Researcher: A loop phenylalanine on the bacterial ribonuclease VapC sits among the hydrophobic side chains of our 92-residue minibinder, at a site otherwise rich in arginines and glutamates.

The target sequence is MRRLVIDTNIYIDWFNAGRHEEILFAREGIKHLSAVVLMELRAGAFGVRDRRLVQRVESAFAKAGRILLPSRAVFVEAGEVLRQLQVKRGFHLETSHSIVNDVLIALSARSIGATVVTQNERHYRAIESIRAFQLVVVDSP

The starting binder is QDPSDEELDLLFSFFLSDDEELRREFMRKYFEELYGDGYDEYERKLEEGGLEGQAAAAAVAAEAEERKSGLTRAQRTQRMIDALKEFLAEQQ

Backbone model:
């Protein structure tokens, strides 16, 4: 049974334009909702309709028992990956704040053998170069 | 018109269920109904296997749906919900 973690931008594109239904609702793989993704979705939901939609997504994953929280070990490992991204890949945390969340998403997915599905190739390939995890990059339509 | 909370809950709960065979059956019928001439390519990509083959098949499906994109977001979501309700009624 394969596990998937769907990145924030894929949910947002579905919310805004109905894109990626196959990815979000694909027949194969068990989807888990990263708590970090949920946090980002809530932070970006400014309208009543978007807040309602995020609430339905959260409720469904909670009922399935599939909201994935980063463990203490994931946070510790994330610190090391972020250090190496700064040293080896030129990231600056002051100006690349979103990479912090992406590292937590990737390492949480890694901790359960899940594949991350994303449109953000730059960030996730950089993370992958430091710490291997399963990654699928999809084109933005 | 946006789908109701109950309809969204039905959609998400179905796609989060562990019944992979039932989900596969629905998606096959949904794509046949929606993408008749593109369905063979979708199946071919799935036969390549694994998550990479699944992602490639999803890209084919997304492109075909984009070609029919005169629908609003709510209409696209409702279309899938309506198809799911019909499918589940057939399963008894």
């Amino acid at each position: 049974m394969r596990r998937l973690v769907i990145d924030t931008n894929i949910y947002i594109d579905w919310f805004n334009a109905g894109r990626h239904e196959e990815i979000l609702f694909a027949r194969e793989g068990i989807k888990h909702l990263s708590a970090v993704v949920l946090m980002e979705l809530r932070a970006g939901a400014f309208g009543v309709r978007d807040r309602r939609l995020v609430q339905r997504v959260e409720s469904a994953f909670a009922k399935a028992g599939r909201i994935l929280l980063p463990s203490r070990a994931v946070f510790v490992e994330a610190g090391e990956v972020l250090r190496q991204l700064q040293v080896k890949r030129g990231f600056h945390l002051e100006t690349s704040h979103s990479i912090v969340n992406d590292v937590l998403i990737a390492l949480s997915a890694r901790s359960i053998g899940a594949t991350v599905v994303t449109q953000n190739e730059r960030h996730y390939r950089a993370i992958e170069s430091i710490r291997a995890f399963q990654l699928v990059v999809v084109d933005s339509p | 018109q946006d789908p109701s909370d109950e309809e969204l809950d039905l959609l998400f709960s179905f796609f989060l269920s562990d019944d992979e065979e039932l989900r596969r059956e629905f998606m096959r019928k949904y794509f046949e109904e929606l993408y008749g001439d593109g369905y063979d390519e979708y199946e071919r990509k799935l036969e390549e296997g694994g998550l990479e083959g699944q992602a490639a098949a999803a890209a084919v499906a997304a492109e075909a749906e984009e070609r029919k994109s005169g629908l609003t977001r709510a209409q696209r979501t409702q279309r899938m919900i309506d198809a799911l309700k019909e499918f589940l009624a057939e399963q008894q």

Modeller: That is the target's Phe25. All structures and binding outcomes here are computed, with no experiment behind them. Each mutation is in the binder, and each mutant is compared with the parent sequence, meaning the best design so far.

Researcher: Asp5, in helix 1, lies against target Arg52 and Arg56 and forms a salt bridge with Arg52. Does the D5W mutant bind more tightly than the parent sequence?

Modeller: No, it is predicted to bind less tightly. It has no reliable placement on the target, so I can't describe new contacts. Plausibly, a bulky neutral ring is a poor substitute for a negative charge beside these arginines.

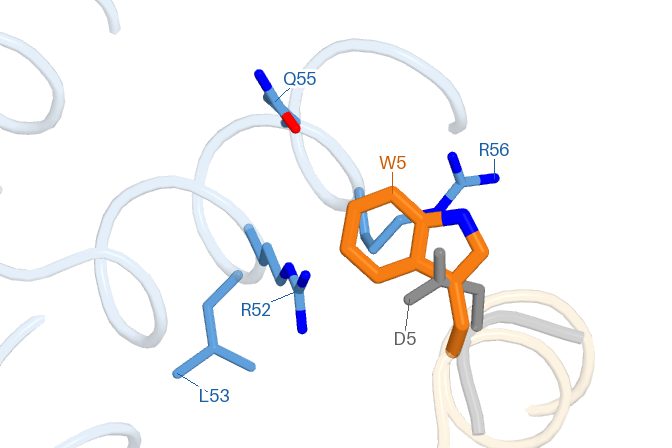
D5W near target Arg52 and Arg56, with the old side chain gray, the new one orange and target residues blue. Each close-up shows one of several predicted models, with close polar atoms joined by dashes; the text goes by what most predictions agree on, which may be fewer bonds.

Researcher: What happens to binding if we go with D5E, lengthening that same partner of target Arg52?

Modeller: Predicted binding is roughly unchanged, so Asp5 stays. The glutamate pairs with target Arg56 instead. Together with the tryptophan result, this suggests that keeping an acid matters more than which arginine it meets.

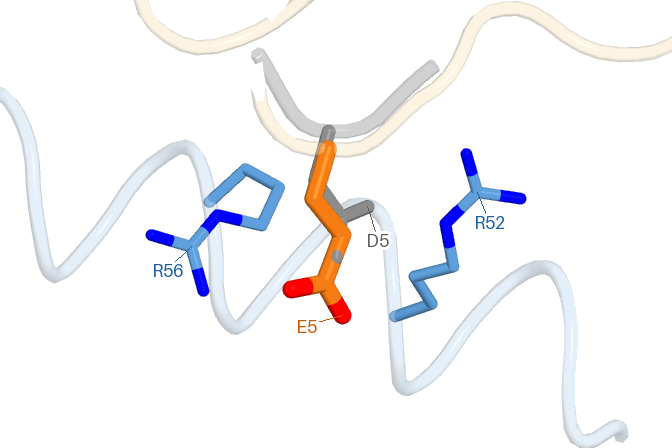
D5E beside target Arg52 and Arg56.

Researcher: Arg23, in helix 2, rests on target Arg27 and hydrogen-bonds to its backbone, but sits near the like charge of target Lys31. Is R23Y likely to strengthen binding?

Modeller: No, it is expected to weaken it, and the mutant's docking is uncertain. Tyrosine removes the possible repulsion but probably can't reproduce the way arginine donates hydrogen bonds to that loop.

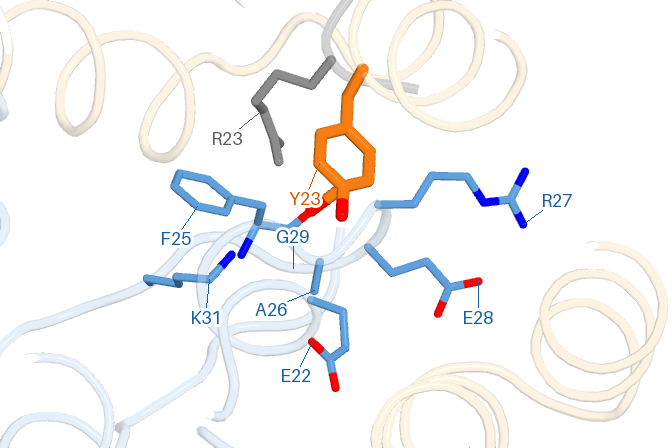
R23Y with target Ala26, Arg27, Gly29 and Lys31.

Researcher: Asp18, in the loop after helix 1, forms a salt bridge with target Arg66. Predict the consequence of D18H for target engagement.

Modeller: Probably no change in modelled engagement, and we keep Asp18. Histidine hydrogen-bonds to target Arg66 and touches Ile30, which may make up for the lost ion pair.

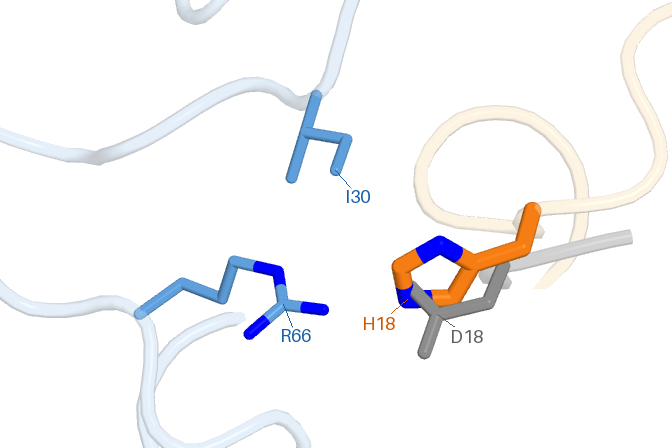
D18H beside target Ile30 and Arg66.

Researcher: Leu8, in helix 1, leans on target Arg56. Does L8E bind more tightly than the parent sequence?

Modeller: No, less tightly in the prediction. Glutamate only grazes target Leu53 and Arg56, forming no salt bridge. The binder shifts, losing hydrogen bonds to target Arg52 and Arg27 and the contact between its Phe12 and target Phe25. Arginine has a hydrocarbon stem as well as a charge, and a nonpolar neighbour seems to suit it here.

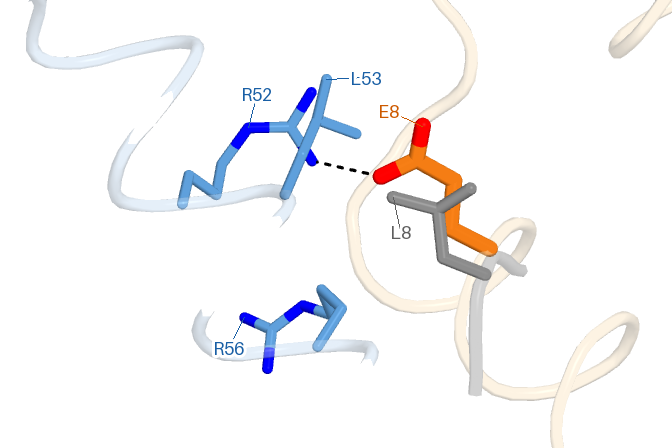
L8E with target Arg52, Leu53 and Arg56.

Researcher: Next along the helix, Asp9 makes a salt bridge to target Arg56. What happens with D9E?

Modeller: Computed binding gets weaker, even though glutamate pairs with both Arg56 and Lys63 on the target. Meanwhile, binder helix 4 loses contacts with target Leu4, Thr115 and Glu22. The longer side chain may buy its extra salt bridge at the cost of packing elsewhere.

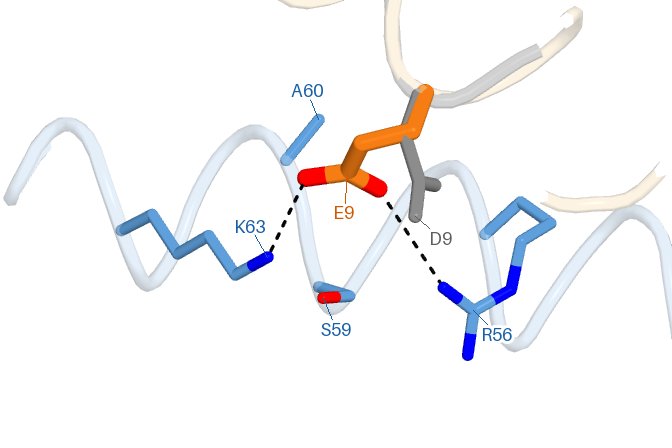
D9E near target Arg56 and Lys63.

Researcher: Ala58, in helix 4, touches target Glu22. Is A58W likely to strengthen binding?

Modeller: Yes, the predicted gain is large, and this mutant becomes the parent sequence. Tryptophan spreads across target Leu4, Glu22, Ile23, Ala26, Val117 and Val136, and hydrogen-bonds to the Glu22 backbone. It appears to fill a mostly hydrophobic patch beyond alanine's reach. Other contacts rearrange too, including a new salt bridge from binder Glu43 to target Arg27.

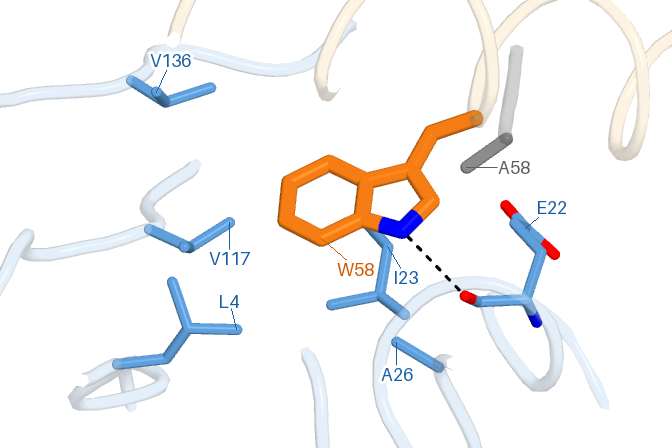
A58W among target Leu4, Glu22, Ile23, Ala26, Val117 and Val136.

Researcher: Phe12, in helix 1, nestles among target Trp14, Phe25, Val57 and Ala60. What do you predict for engagement with F12H?

Modeller: I expect much weaker engagement. No trustworthy bound arrangement emerges, so the explanation rests on the parent's structure. Histidine is smaller and more polar, and burying its nitrogens among those hydrophobic residues is probably costly.

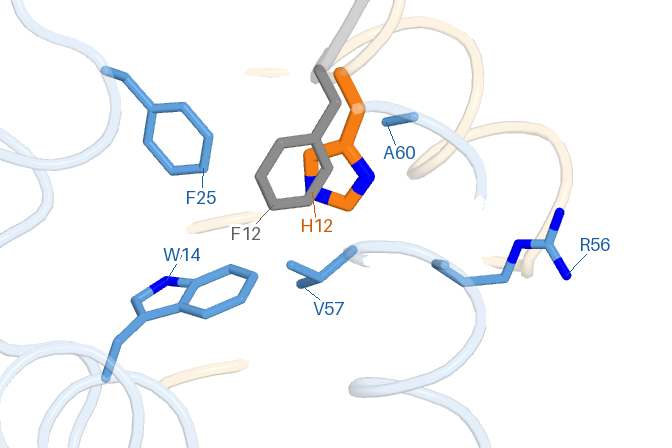
F12H laid onto the parent's pose, with target Trp14, Phe25, Val57 and Ala60.

Researcher: Leu46, in helix 3, contacts target Glu28. Does the L46Y mutant hold the target more tightly?

Modeller: Yes, it is predicted to, so L46Y joins A58W in the parent sequence. Tyrosine lies against both Arg27 and Glu28 of the target, while binder Glu20 gains contact with Glu28 and a hydrogen bond to the target's Gly29 backbone. The broad ring may help seat this whole loop.

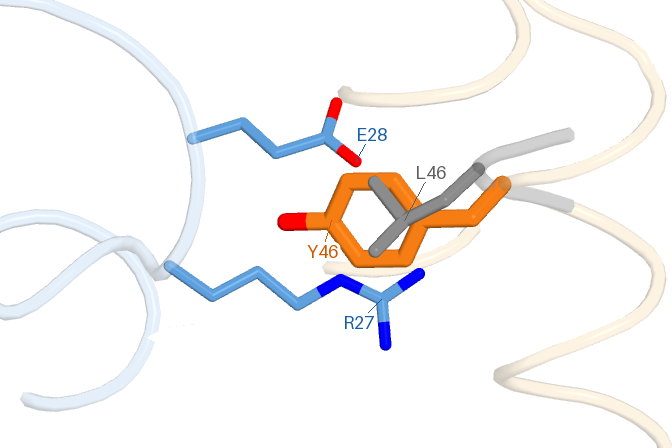
L46Y beside target Arg27 and Glu28.

Researcher: Binder Arg23 now touches target Arg27 and hydrogen-bonds to the backbone at both Arg27 and Gly29. What happens if we go with R23H?

Modeller: Modelled binding gets far weaker. Histidine makes no lasting contact, and binder Phe15, Leu16 and Glu20 lose interactions with the same target loop. As with tyrosine, a ring apparently can't replace arginine's flexible reach and hydrogen-bond donors.

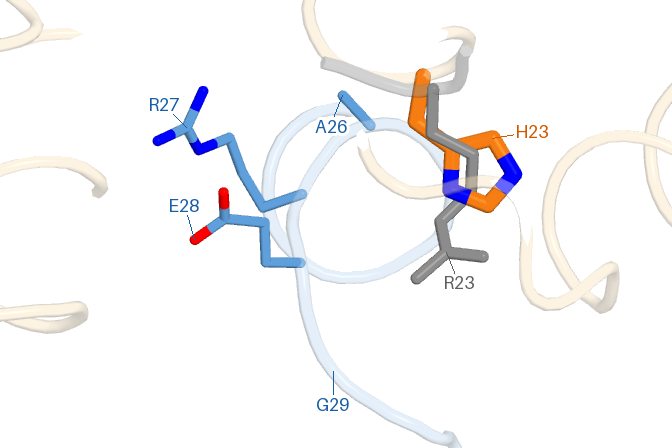
R23H with target Ala26, Arg27, Glu28 and Gly29.

Researcher: Leu51, in helix 4, sits against target Arg2, Thr115 and Val136. Is L51V likely to strengthen binding?

Modeller: No, the prediction is neutral, and Leu51 stays. The shorter valine still reaches target Arg2 and Val136, so the missing Thr115 contact seems to matter little.

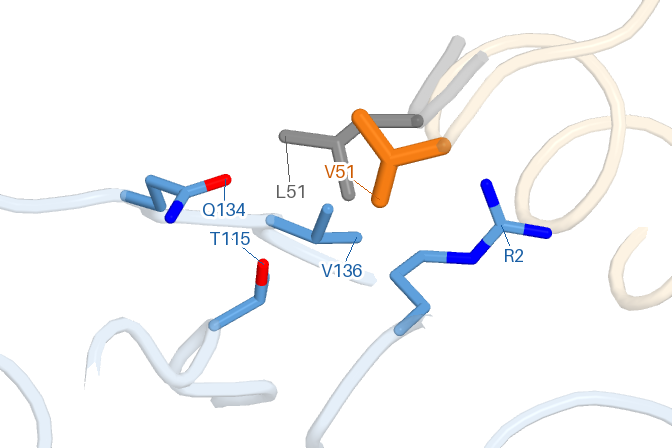
L51V near target Arg2, Thr115 and Val136.

Researcher: Glu43, in helix 3, has that salt bridge to target Arg27. Predict the consequence of E43S.

Modeller: Probably no change in computed engagement, so it isn't carried forward. Serine hydrogen-bonds to the arginine, and binder Glu47 takes over the salt bridge, which likely cushions the loss.

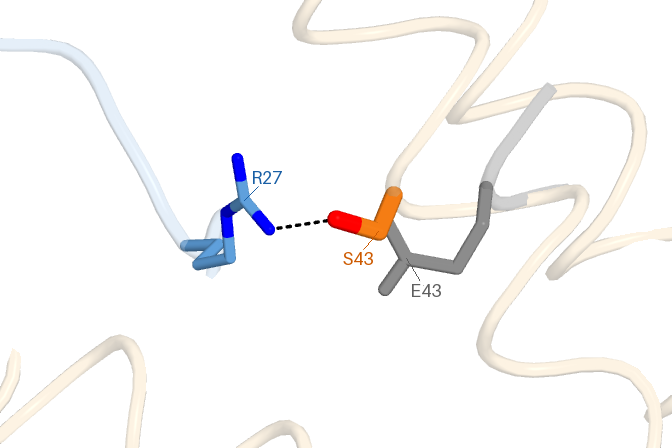
E43S beside target Arg27.

Researcher: Asp2, in the binder's opening loop, only brushes target Arg49 and Arg52. Does D2N bind more tightly?

Modeller: No, just as tightly by prediction, and the parent sequence stands. Asparagine finds no consistent partner, and there was probably little interaction to lose.

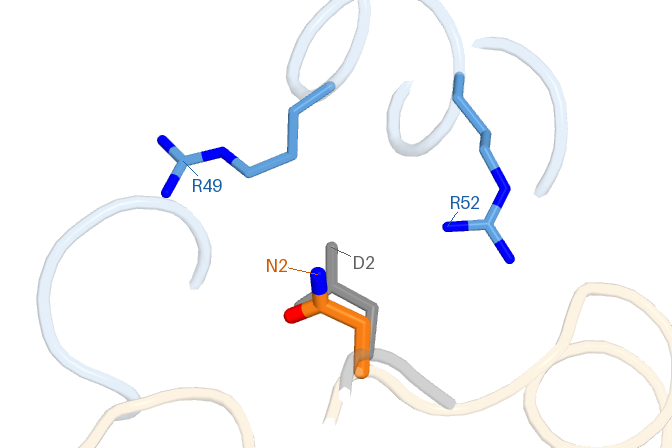
D2N with target Arg49 and Arg52.

Researcher: Glu65, in helix 4, has no persistent target contact in the parent sequence. What happens to binding with E65R?

Modeller: Predicted binding improves greatly, and E65R enters the parent sequence. Arginine lies along target Glu21 and forms a salt bridge with Glu22. Binder Tyr35 also gains a hydrogen bond to target Glu21, although binder Trp58 loses its bond to the target backbone. The likely reason is that a positive charge now faces an acidic patch where a negative one had nothing to offer.

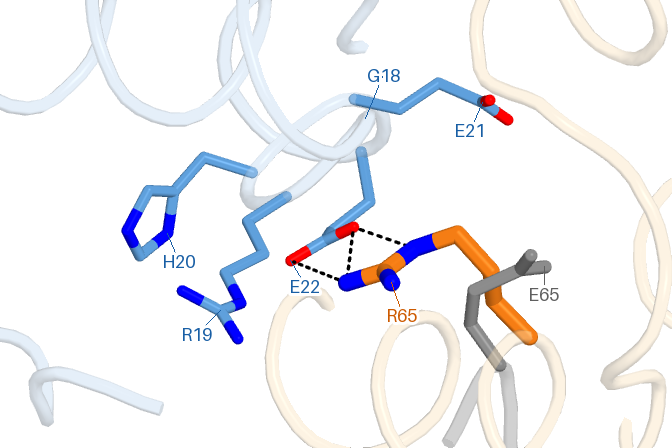
E65R near target Gly18, Glu21 and Glu22.

Researcher: Ser17, in the loop after helix 1, makes glancing contact with target Ile30 and Arg66. Is S17Q likely to help?

Modeller: No, it is expected to be neutral, so Ser17 remains. Glutamine doesn't settle on any target residue, suggesting that extra length alone achieves little here.

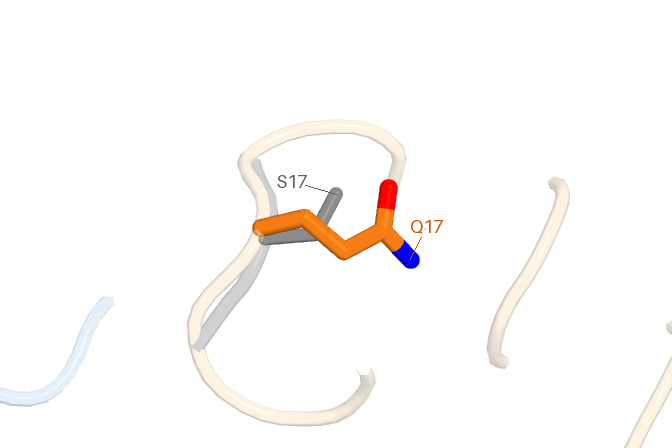
S17Q, with no target residue close enough to be drawn.

Researcher: Binder Leu8 still rests against target Arg56. What would L8I do to engagement?

Modeller: Probably nothing, according to the model, and we keep leucine. Isoleucine preserves that contact, though binder Phe12 loses touch with target Arg56, and binder Met80 with target Glu21. Set beside L8E, this suggests that nonpolar character matters more than branching.

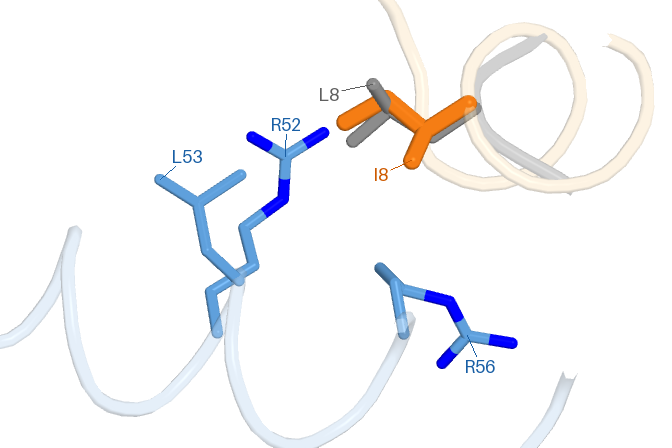
L8I with target Arg52, Leu53 and Arg56.

Researcher: Thr77, in helix 5, touches target Trp14. Does T77A bind more tightly than the parent sequence?

Modeller: No, predicted binding is about as tight, and Thr77 stays. Alanine hardly reaches the tryptophan, so this contact appears to contribute little.

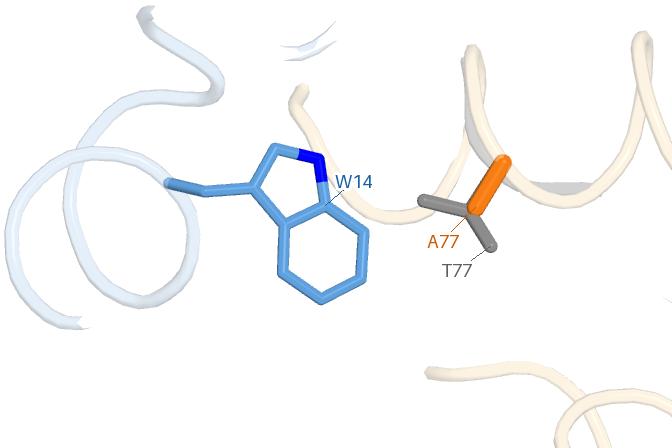
T77A beside target Trp14.

Researcher: Binder Arg65 lies along target Glu21 and pairs with Glu22. What happens if we go with R65K?

Modeller: Nothing really; computed binding is roughly unchanged, and arginine stays. Lysine keeps both interactions and hydrogen-bonds to the target's Gly18 backbone, while binder Arg23 and Tyr35 each give up a hydrogen bond. The positive charge common to lysine and arginine is probably what counts.

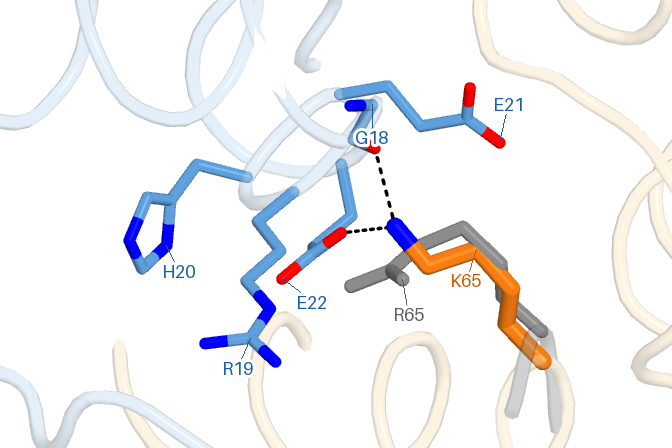
R65K near target Gly18, Glu21 and Glu22.

Researcher: Which design comes out best overall?

Modeller: The one carrying A58W, L46Y and E65R. It is predicted to bind far better than the starting binder, and its interface is modelled with confidence.

Its sequence is QDPSDEELDLLFSFFLSDDEELRREFMRKYFEELYGDGYDEYERKYEEGGLEGQAAAWAVAAEARERKSGLTRAQRTQRMIDALKEFLAEQQ

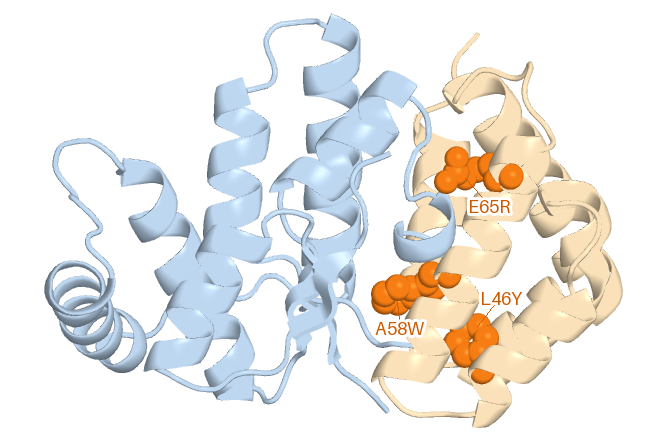
The whole final complex, with the target pale blue, the binder pale orange and side chains that differ from the start as orange spheres.

Researcher: So what does this target want from a binder?

Modeller: The predictions favor large aromatic anchors on its hydrophobic patches: binder Phe12 against target Trp14, Phe25 and Val57, and binder Trp58 against target Leu4, Ile23 and Val117. At the target loop from Ala26 to Gly29, they favor an arginine at binder position 23 to hydrogen-bond with the backbone and a tyrosine at 46 to lie against Arg27 and Glu28.

They also favor matching charges. Binder position 65 suits arginine or lysine, facing target Glu21 and Glu22. Opposite target Arg52 and Arg56, the binder does best with either acid at 5, aspartate at 9, and leucine or isoleucine at 8. Binder positions 2, 17, 18, 43, 51 and 77 each tolerate the mutation tried, with no predicted gain.

The changes to avoid in the binder are histidine at 12, tyrosine or histidine at 23, tryptophan at 5, and glutamate at 8 or 9. Those glutamates show why an opposite charge nearby isn't enough: the predictions favor a charged side chain when it fits without disturbing the packing elsewhere.